Interviewer: The target is a LysR family transcriptional regulator from Psychrobacter: MLDELIKIDIKTLRSFMAIVECQGVTAAQSRLNVTTSVISGHLTHLEDRLGMTLCHRGRAGFKLTEDGAAVYEACLSFTEAVASFQHQLHYIRQLDSVRGGHIRLCLIDQMPTLFL

The starting antibody Fv, numbered sequentially along each chain, is: VH: EVQLVESGGGLVQPGGSLRLSCAASGFTFSSTWMHWVRQAPGKGLEWVAYINLISGITSYADSVKGRFTISADTSKNTAYLQMNSLRAEDTAVYYCARNYISSGGYIIYAMDYWGQGTLVTVSS VL: DIQMTQSPSSLSASVGDRVTITCRASQSSIHYIAWYQQKPGKAPKLLIYSGTKLESGVPSRFSGSRSGTDFTLTISSLQPEDFATYYCQQGFVEQPWTFGQGTKVEIK

Backbone model:
């Protein structure tokens, strides 16, 4: 599990989700405050890693593939799991606050910063 | 608290025009989408349009495409529905609704807050 | 367009009954389904989003499930306040949003 988390490139997932939610790269660039080359590189890297084409341009602009829609659904489930995990870590910190000392996981820096 | 208040409904003749407004408060208006949904008397819900306020992209039901225009003024936190070439079958209560946004800022494809509705009657 | 076929169109049940309402999508593409309750003269209220997730403040007797293109709203023990019309809805970025035709739940 942890080895799999280390291999996940959260920045590429974040970029893909923003492209979908903004319905295009231009608004996603603005929302994430990144260059065109950064967000396009993230999409390419994610597509290469998955062996899938997630979206393409048609006559109507941005268009999600069937694989893209499935991956986006998986991304939503992943963000819910991360939120639940962060909530559990917050609860543990509340119970263990007198003892101090714990290891922070920084694998999700590109998700909302919800470290307690 | 989230509030949505529709206005601009009324009686109009076929072929006429009407502009609905949806005043929003209690959330970051430009971070989500806004919808118009209508309900004819005694009938079910019919989705009309959305505007993605992040990108400005719009989408319309086939029944209104070319006649209705959704827009927004983010400085006033207000969405609009411009309705042209009105027909008797456009008679309905028109709701505006907020697209649900998660605490992490992710779009959830549902409408979590609805206004009270404004009645549009298209009749000679 | 994705059509949502909702069944039944109406049902009658007693307080305490388990009630099941089904929505079928016309295509096997990805569907983000929400369920709404509407009482007479009121705006719809969100119950379930993303097929299975319970909206905050909604009683736990409501649940959603998915099997392929079939989506189900279940009320495990019907209460008097559950008299309403229920709608499913699909929506995403790529096609028009659509509602099911509605299911009127009547209390015997």
């Amino acid at each position: 599990m942890l080895d799999e988390l280390i291999k996940i490139d959260i920045k590429t997932l974040r970029s893909f989700m923003a492209i979908v939610e903004c319905q295009g790269v231009t608004a996603a660039q603005s929302r994430l405050n990144v260059t065109t080359s950064v967000i396009s590189g993230h999409l390419t890297h994610l597509e290469d890693r998955l062996g899938m084409t997630l979206c393409h341009r048609g006559r109507a602009g941005f268009k999600l593939t069937e694989d893209g829609a499935a991956v986006y659904e998986a991304c939503l489930s992943f963000t819910e799991a991360v939120a639940s995990f962060q909530h559990q870590l917050h609860y543990i910190r509340q119970l263990d606050s007198v003892r101090g000392g714990h290891i922070r996981l920084c694998l999700i820096d590109q998700m909302p910063t919800l470290f307690l | 608290e989230v509030q949505l208040v529709e206005s601009g409904g009324g009686l109009v003749q076929p072929g006429g025009s009407l502009r609905l407004s949806c005043a929003a408060s209690g959330f970051t208006f430009s971070s989500t989408w806004m919808h118009w949904v209508r309900q004819a008397p005694g009938k079910g819900l019919e989705w009309v349009a959305y505007i993605n306020l992040i990108s400005g992209i719009t989408s319309y039901a086939d029944s209104v495409k070319g006649r209705f225009t959704i827009s927004a003024d983010t400085s006033k936190n207000t969405a609009y529905l411009q309705m042209n070439s009105l027909r008797a079958e456009d008679t309905a209560v028109y709701y505006c609704a907020r697209n649900y946004i998660s605490s992490g800022g992710y779009i959830i494809y549902a409408m979590d807050y609805w206004g009270q509705g404004t009645l549009v009657t298209v009749s000679s | 367009d994705i059509q949502m076929t909702q069944s039944p169109s109406s049902l009658s049940a007693s307080v305490g009954d388990r009630v099941t309402i089904t929505c079928r999508a016309s295509q096997s593409s990805i569907h983000y389904i929400a369920w709404y309750q509407q009482k007479p003269g009121k705006a719809p209220k969100l119950l379930i989003y993303s097929g299975t997730k319970l909206e905050s403040g909604v009683p736990s007797r409501f649940s959603g499930s998915r099997s392929g293109t079939d989506f189900t709203l279940t009320i495990s023990s019907l209460q008097p306040e559950d008299f309403a019309t229920y709608y499913c809805q699909q929506g995403f970025v790529e096609q028009p949003w659509t509602f099911g035709q509605g299911t009127k739940v009547e209390i015997k």

Designer: All structures and binding outcomes here come from computation, not measurement.

Interviewer: In the first trial, does heavy-chain I54Y damage predicted binding?

Designer: It doesn't; predicted binding improves. Ile54, in CDR-H2, rests against target Cys22. Tyrosine keeps that contact and also reaches target Arg31, probably because its broad ring can lie along the arginine side chain. Heavy-chain Trp33 gains a hydrogen bond to the backbone of target Glu21, and heavy-chain Tyr106 settles against the same residue, while heavy-chain Ser55 stops pressing on Cys22. Tyr54 enters the working design.

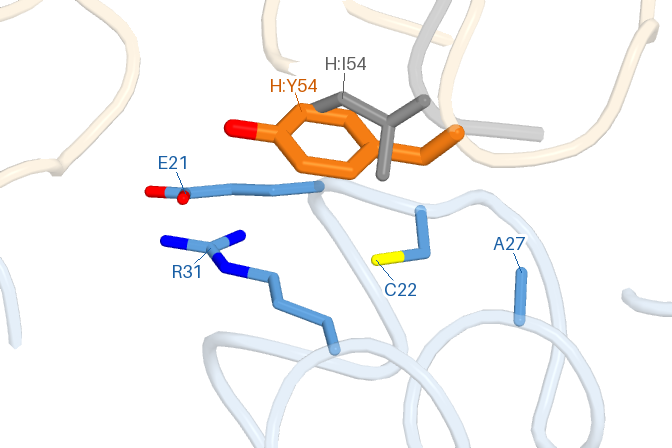
Heavy-chain I54Y near target Glu21, Cys22, Ala27 and Arg31, with the old side chain gray, the new one orange and target residues blue. Throughout, dashed lines are the polar contacts of just the one model drawn; the text counts only contacts that most of the models share.

Interviewer: Is predicted binding increased, decreased or unchanged by heavy-chain S103D?

Designer: Essentially unchanged. Neither serine nor aspartate at this CDR-H3 position makes a lasting contact with the target, so the new charge seems to have nothing to pair with or repel. The working design keeps Ser103.

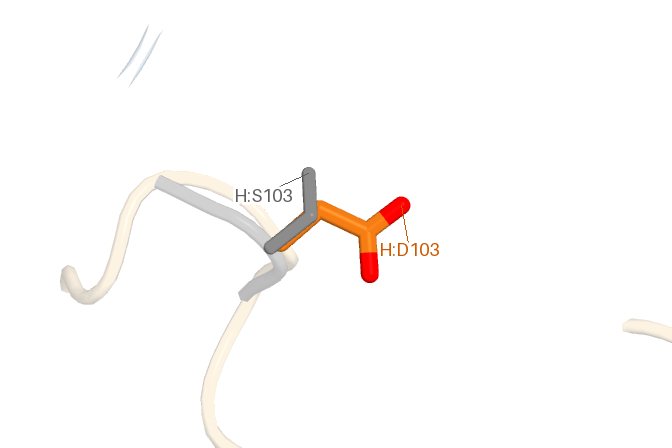
Heavy-chain S103D, with no target residue near enough to be drawn.

Interviewer: What is the expected outcome of light-chain V93F?

Designer: Probably much weaker binding. Val93, in CDR-L3, fits against target Val20 and Gln23. With phenylalanine, the antibody has no reliably predicted placement on the target, so there are no new contacts to compare. My inference is that the ring is too bulky for a space that suits valine. Val93 stays.

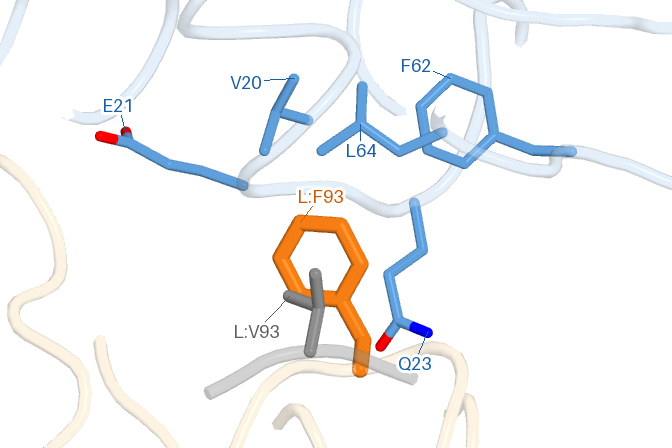
Light-chain V93F beside target Val20, Glu21, Gln23, Phe62 and Leu64.

Interviewer: Do heavy-chain G104M and light-chain Y32F together harm binding?

Designer: No, it is predicted to improve. Gly104, in CDR-H3, has no steady contact, whereas methionine reaches target Thr79, Ala83 and Phe115. Its flexible, nonpolar side chain looks suited to that largely hydrophobic patch. In CDR-L1, Phe32 keeps the tyrosine's contacts with target Tyr72 and Leu76 and adds Glu73. Heavy-chain Trp33 also meets target Gln23, and light-chain His31 and Phe92 meet target Ala69. I can't divide the credit between the mutations, and both are carried forward.

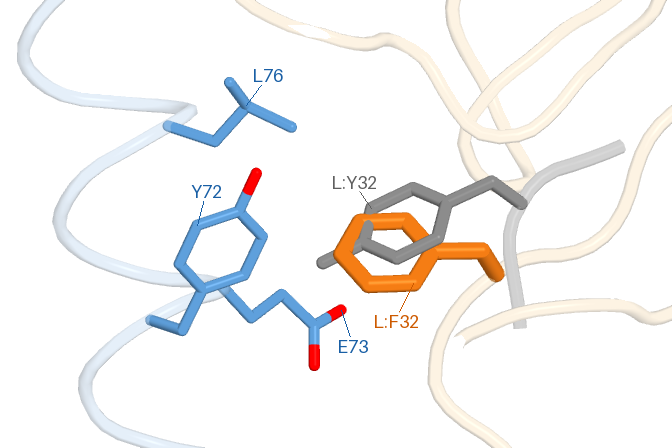
Light-chain Y32F with target Tyr72, Glu73 and Leu76.

Interviewer: How would you classify the effect of heavy-chain M104G with heavy-chain I107Y?

Designer: As a large decrease in predicted binding. Returning to glycine removes the methionine's contacts with target Thr79, Ala83 and Phe115. Further along CDR-H3, Tyr107 lies against target Glu21 and hydrogen-bonds to it through its own backbone, just as isoleucine does. Heavy-chain Trp33 loses its bond to the Glu21 backbone, though light-chain Arg66 gains a salt bridge with target Glu73. The uncovered hydrophobic patch is a plausible cause, but the larger residue at 107 could also contribute. Neither mutation is kept.

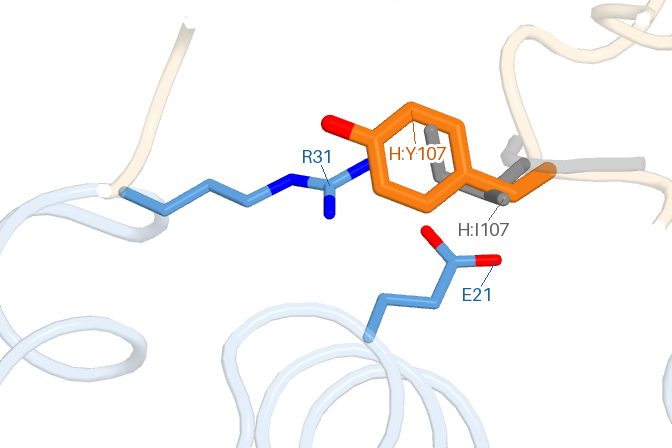
Heavy-chain I107Y with target Glu21 and Arg31.

Interviewer: What do you expect from heavy-chain Y54W with light-chain K53R?

Designer: Probably about the same binding. Tryptophan covers target Cys22 and Arg31 as tyrosine does. In CDR-L2, arginine preserves the lysine's salt bridge to target Glu80 and lies more closely against it. Heavy-chain Met104 also picks up target Val82. Each substitution conserves the chemistry, aromatic for aromatic and positive for positive, which may be why little changes. The working design stays as it is.

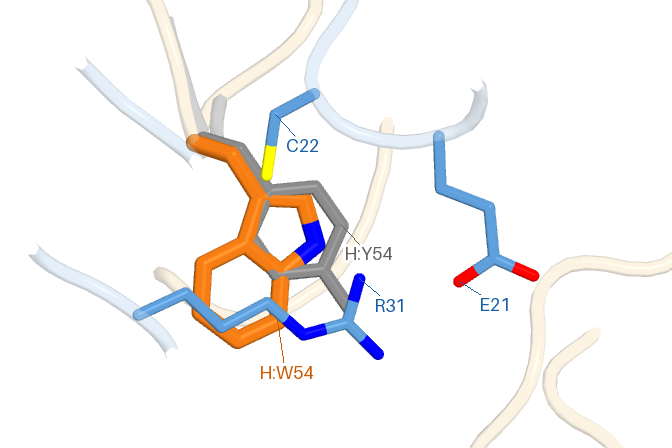
Heavy-chain Y54W with target Glu21, Cys22 and Arg31.

Interviewer: Does heavy-chain Y54R damage binding?

Designer: It does; predicted binding suffers badly. Arginine still contacts target Cys22 and Arg31, and even forms a salt bridge with target Glu21. But it puts a positive charge close to Arg31, where tyrosine offers a neutral ring, and heavy-chain Trp33 loses its bond to the Glu21 backbone. Those costs apparently outweigh both the salt bridge and the contacts that heavy-chain Ser55 and Met104 gain with target Cys22 and Val82. A new ion pair has to be judged alongside the neighbouring charges. Tyr54 remains.

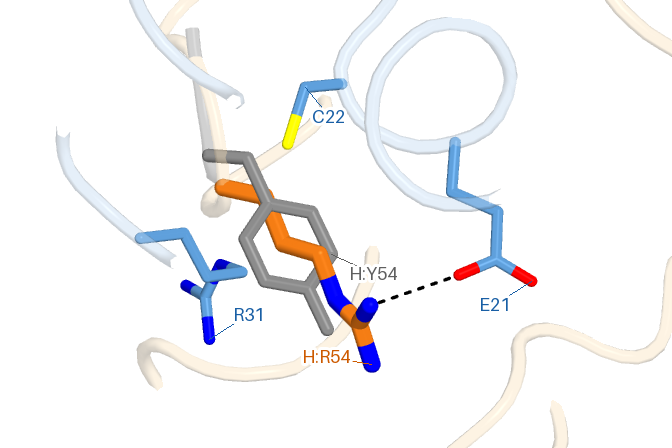
Heavy-chain Y54R with target Glu21, Cys22 and Arg31.

Interviewer: With heavy-chain I107L and Y109W, is predicted binding increased, decreased or unchanged?

Designer: Increased. Leu107 retains the isoleucine's contact and backbone hydrogen bond with target Glu21, and its backbone now bonds to target Tyr72 too. Trp109, also in CDR-H3, touches and hydrogen-bonds to Tyr72 as the tyrosine does, but its larger ring system extends to Glu21. Together they seem to tie the loop more firmly to both target helices, although their separate shares are unknown. Heavy-chain Asn52 also gains a bond to the backbone of target Cys22, and light-chain Val93 contacts target Val20. Both mutations join the working design.

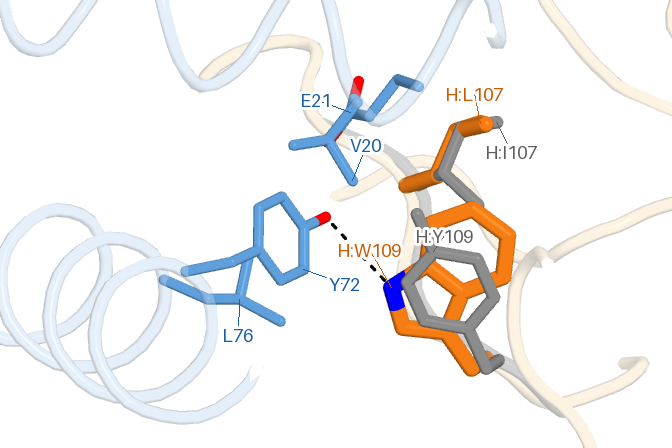
Heavy-chain Y109W and I107L with target Val20, Glu21, Tyr72 and Leu76.

Interviewer: What is the expected outcome of light-chain F32M with light-chain F92W?

Designer: Probably greatly diminished binding. Phe32 spans target Tyr72, Glu73 and Leu76, but methionine keeps only Glu73. In CDR-L3, Phe92 sits against target Val20, Leu64, Ala69 and Tyr72, and tryptophan gives up Val20 despite being larger. Heavy-chain Trp109 loses its Glu21 contact and its bond to Tyr72, and the heavy-chain Gly105 backbone lets go of target Arg31. New contacts with target Gln23, Glu21 and Glu66 don't compensate. I infer that the fit around Tyr72 depends on shape as well as hydrophobicity, though either mutation could be responsible. Both phenylalanines stay.

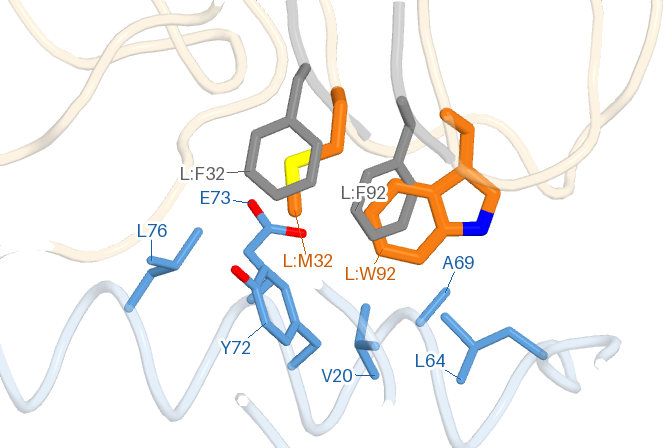
Light-chain F92W and F32M with target Val20, Leu64, Ala69, Tyr72, Glu73 and Leu76.

Interviewer: Does light-chain Y49Q weaken binding?

Designer: It doesn't; predicted binding is stable. This framework position only grazes target Glu80 with either side chain, so it probably contributes little. Light-chain Glu94 loses some contact with target Lys63, at no apparent cost. The working design keeps Tyr49.

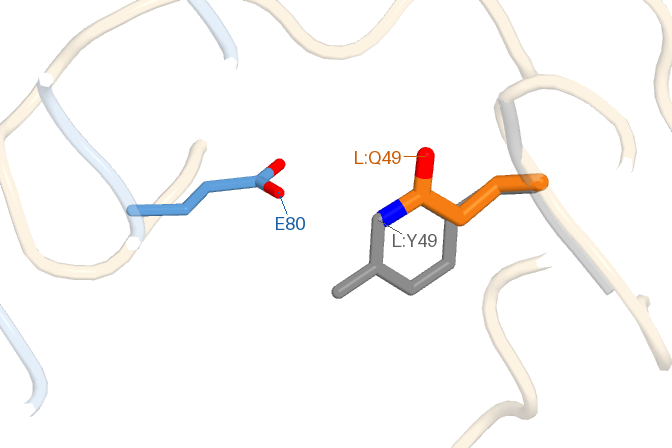
Light-chain Y49Q near target Glu80.

Interviewer: How do you classify heavy-chain S103I?

Designer: Predicted binding is about unchanged. Ser103 just brushes target Ala83 in the working design, and isoleucine does no more. As with aspartate, the side chain seems too peripheral to matter: a hydrophobic group needs a surface to bury against. Serine is retained.

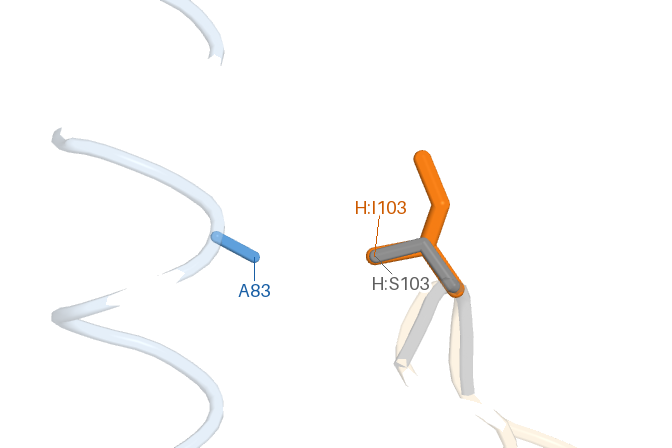
Heavy-chain S103I near target Ala83.

Interviewer: What outcome is expected for heavy-chain W109F?

Designer: Probably diminished binding. Phenylalanine still touches target Tyr72, but lacks a polar group for the hydrogen bond and no longer reaches target Glu21. Heavy-chain Gly105 loses its bond to target Arg31, and heavy-chain Tyr106 and light-chain Lys53 fit less closely against target Glu21 and Glu80. Gains elsewhere, including a bond from light-chain Tyr49 to Glu80, don't make up for this. Tyrosine and tryptophan at 109 both hydrogen-bond to Tyr72, which suggests that a ring alone is not enough. Trp109 stays.

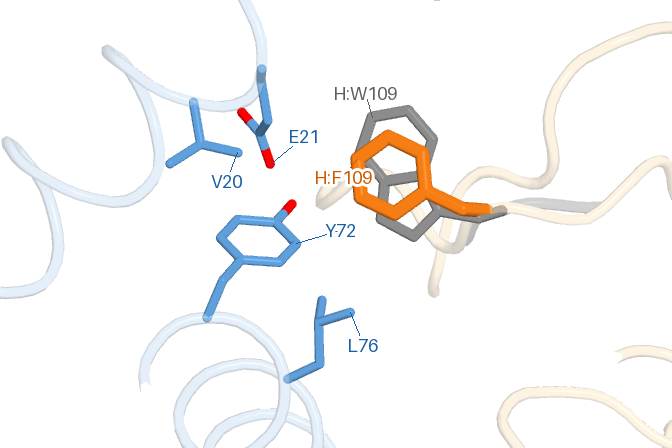
Heavy-chain W109F with target Val20, Glu21, Tyr72 and Leu76.

Interviewer: Does heavy-chain S55D damage binding?

Designer: Yes, predicted binding falls sharply. Ser55, in CDR-H2, hydrogen-bonds to the backbone of target Cys22, while aspartate only skims Cys22 and Ala27. Heavy-chain Asn52 loses its own bond to the Cys22 backbone, and heavy-chain Trp33 loses its hold on target Glu21 and Gln23. A likely explanation is that serine's hydroxyl can donate to a backbone carbonyl at the helix end, while a carboxylate cannot, and the mismatch unsettles its neighbours. The working design keeps Ser55.

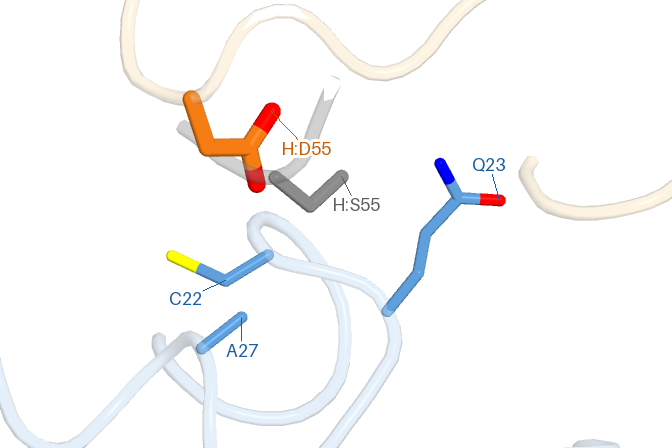
Heavy-chain S55D with target Cys22, Gln23 and Ala27.

Interviewer: Is predicted binding increased, decreased or unchanged by heavy-chain Y54W on its own?

Designer: Essentially unchanged. Tryptophan keeps the tyrosine's contacts with target Cys22 and Arg31 and adds Glu21, while heavy-chain Asn52 draws closer to Cys22. The extra contact brings no clear benefit, so either ring seems to cover this surface adequately. Tyr54 is kept.

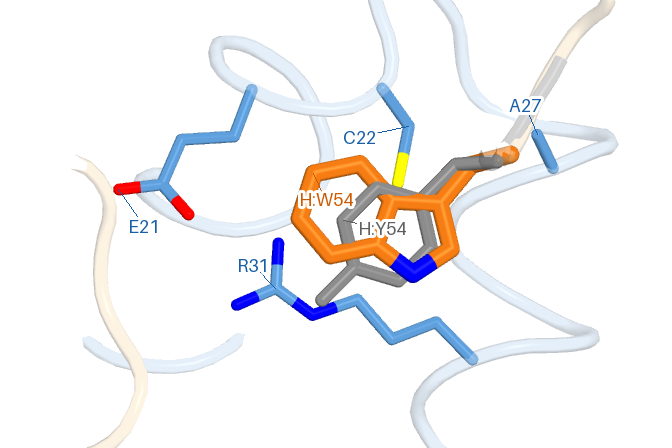
Heavy-chain Y54W with target Glu21, Cys22, Ala27 and Arg31.

Interviewer: What do you expect from heavy-chain Y54A with heavy-chain L107Y?

Designer: Probably weaker binding. Alanine still touches target Cys22 but is too short to reach Arg31. Tyr107 keeps the leucine's interactions with target Glu21 but loses the backbone bond to target Tyr72. Light-chain Val93 also loses its backbone bond to target Gln23. Either mutation could account for the decline, and neither is carried forward.

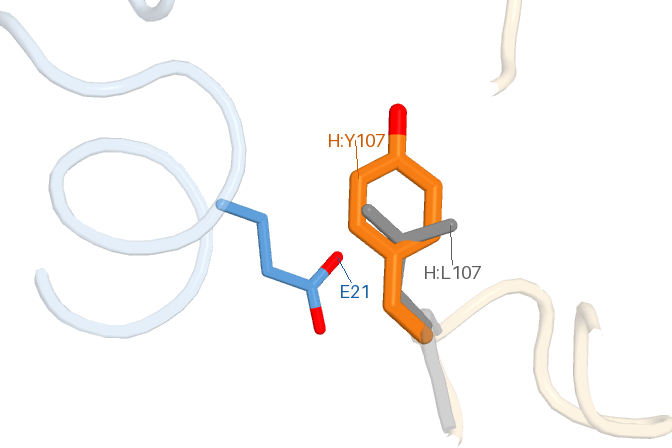
Heavy-chain L107Y with target Glu21.

Interviewer: Which design is best overall?

Designer: The one with heavy-chain I54Y, G104M, I107L and Y109W and light-chain Y32F. It is predicted to bind far better than the start, with a confidently modelled interface.

Its sequence is: VH: EVQLVESGGGLVQPGGSLRLSCAASGFTFSSTWMHWVRQAPGKGLEWVAYINLYSGITSYADSVKGRFTISADTSKNTAYLQMNSLRAEDTAVYYCARNYISSMGYLIWAMDYWGQGTLVTVSS VL: DIQMTQSPSSLSASVGDRVTITCRASQSSIHFIAWYQQKPGKAPKLLIYSGTKLESGVPSRFSGSRSGTDFTLTISSLQPEDFATYYCQQGFVEQPWTFGQGTKVEIK

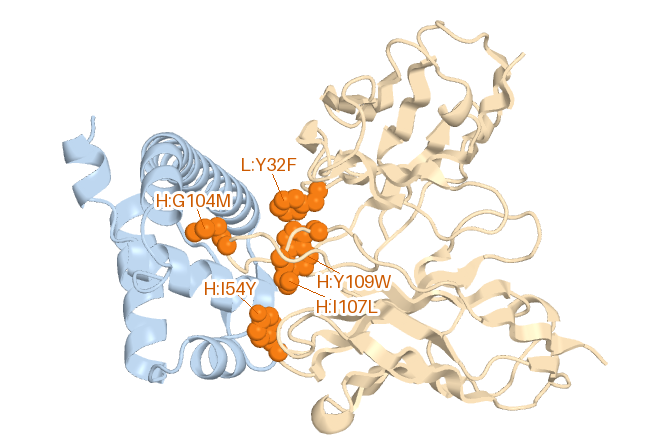
The whole final complex, with the target pale blue, the binder pale orange and the side chains that differ from the start as orange spheres.

Interviewer: What does this target want from a binder?

Designer: The predictions favor hydrogen bonds around target Glu21, Cys22 and Gln23, supplied by heavy-chain Trp33, Tyr50, Asn52 and Ser55. Beside them, heavy-chain 54 does best with a neutral aromatic ring that covers target Cys22 and Arg31. Heavy-chain 109 suits an aromatic that can hydrogen-bond to target Tyr72.

They also favor closely fitted nonpolar side chains: heavy-chain Met104 at target Thr79 and Ala83, heavy-chain Leu107 at target Glu21, and light-chain Phe32 and Phe92 around target Tyr72. The evidence for these comes from paired mutations. Light-chain 93 suits a compact valine against target Val20. At the edges, light-chain Lys53 and Glu94 complement target Glu80 and Lys63, while heavy-chain 103 and light-chain 49 tolerate the changes tried without gaining from them.

The predictions argue against a positive charge at heavy-chain 54, aspartate at heavy-chain 55, phenylalanine at heavy-chain 109 and a bulky ring at light-chain 93. Tyrosine at heavy-chain 107 also deserves caution, since both designs containing it are predicted to bind less well, though each carries another mutation.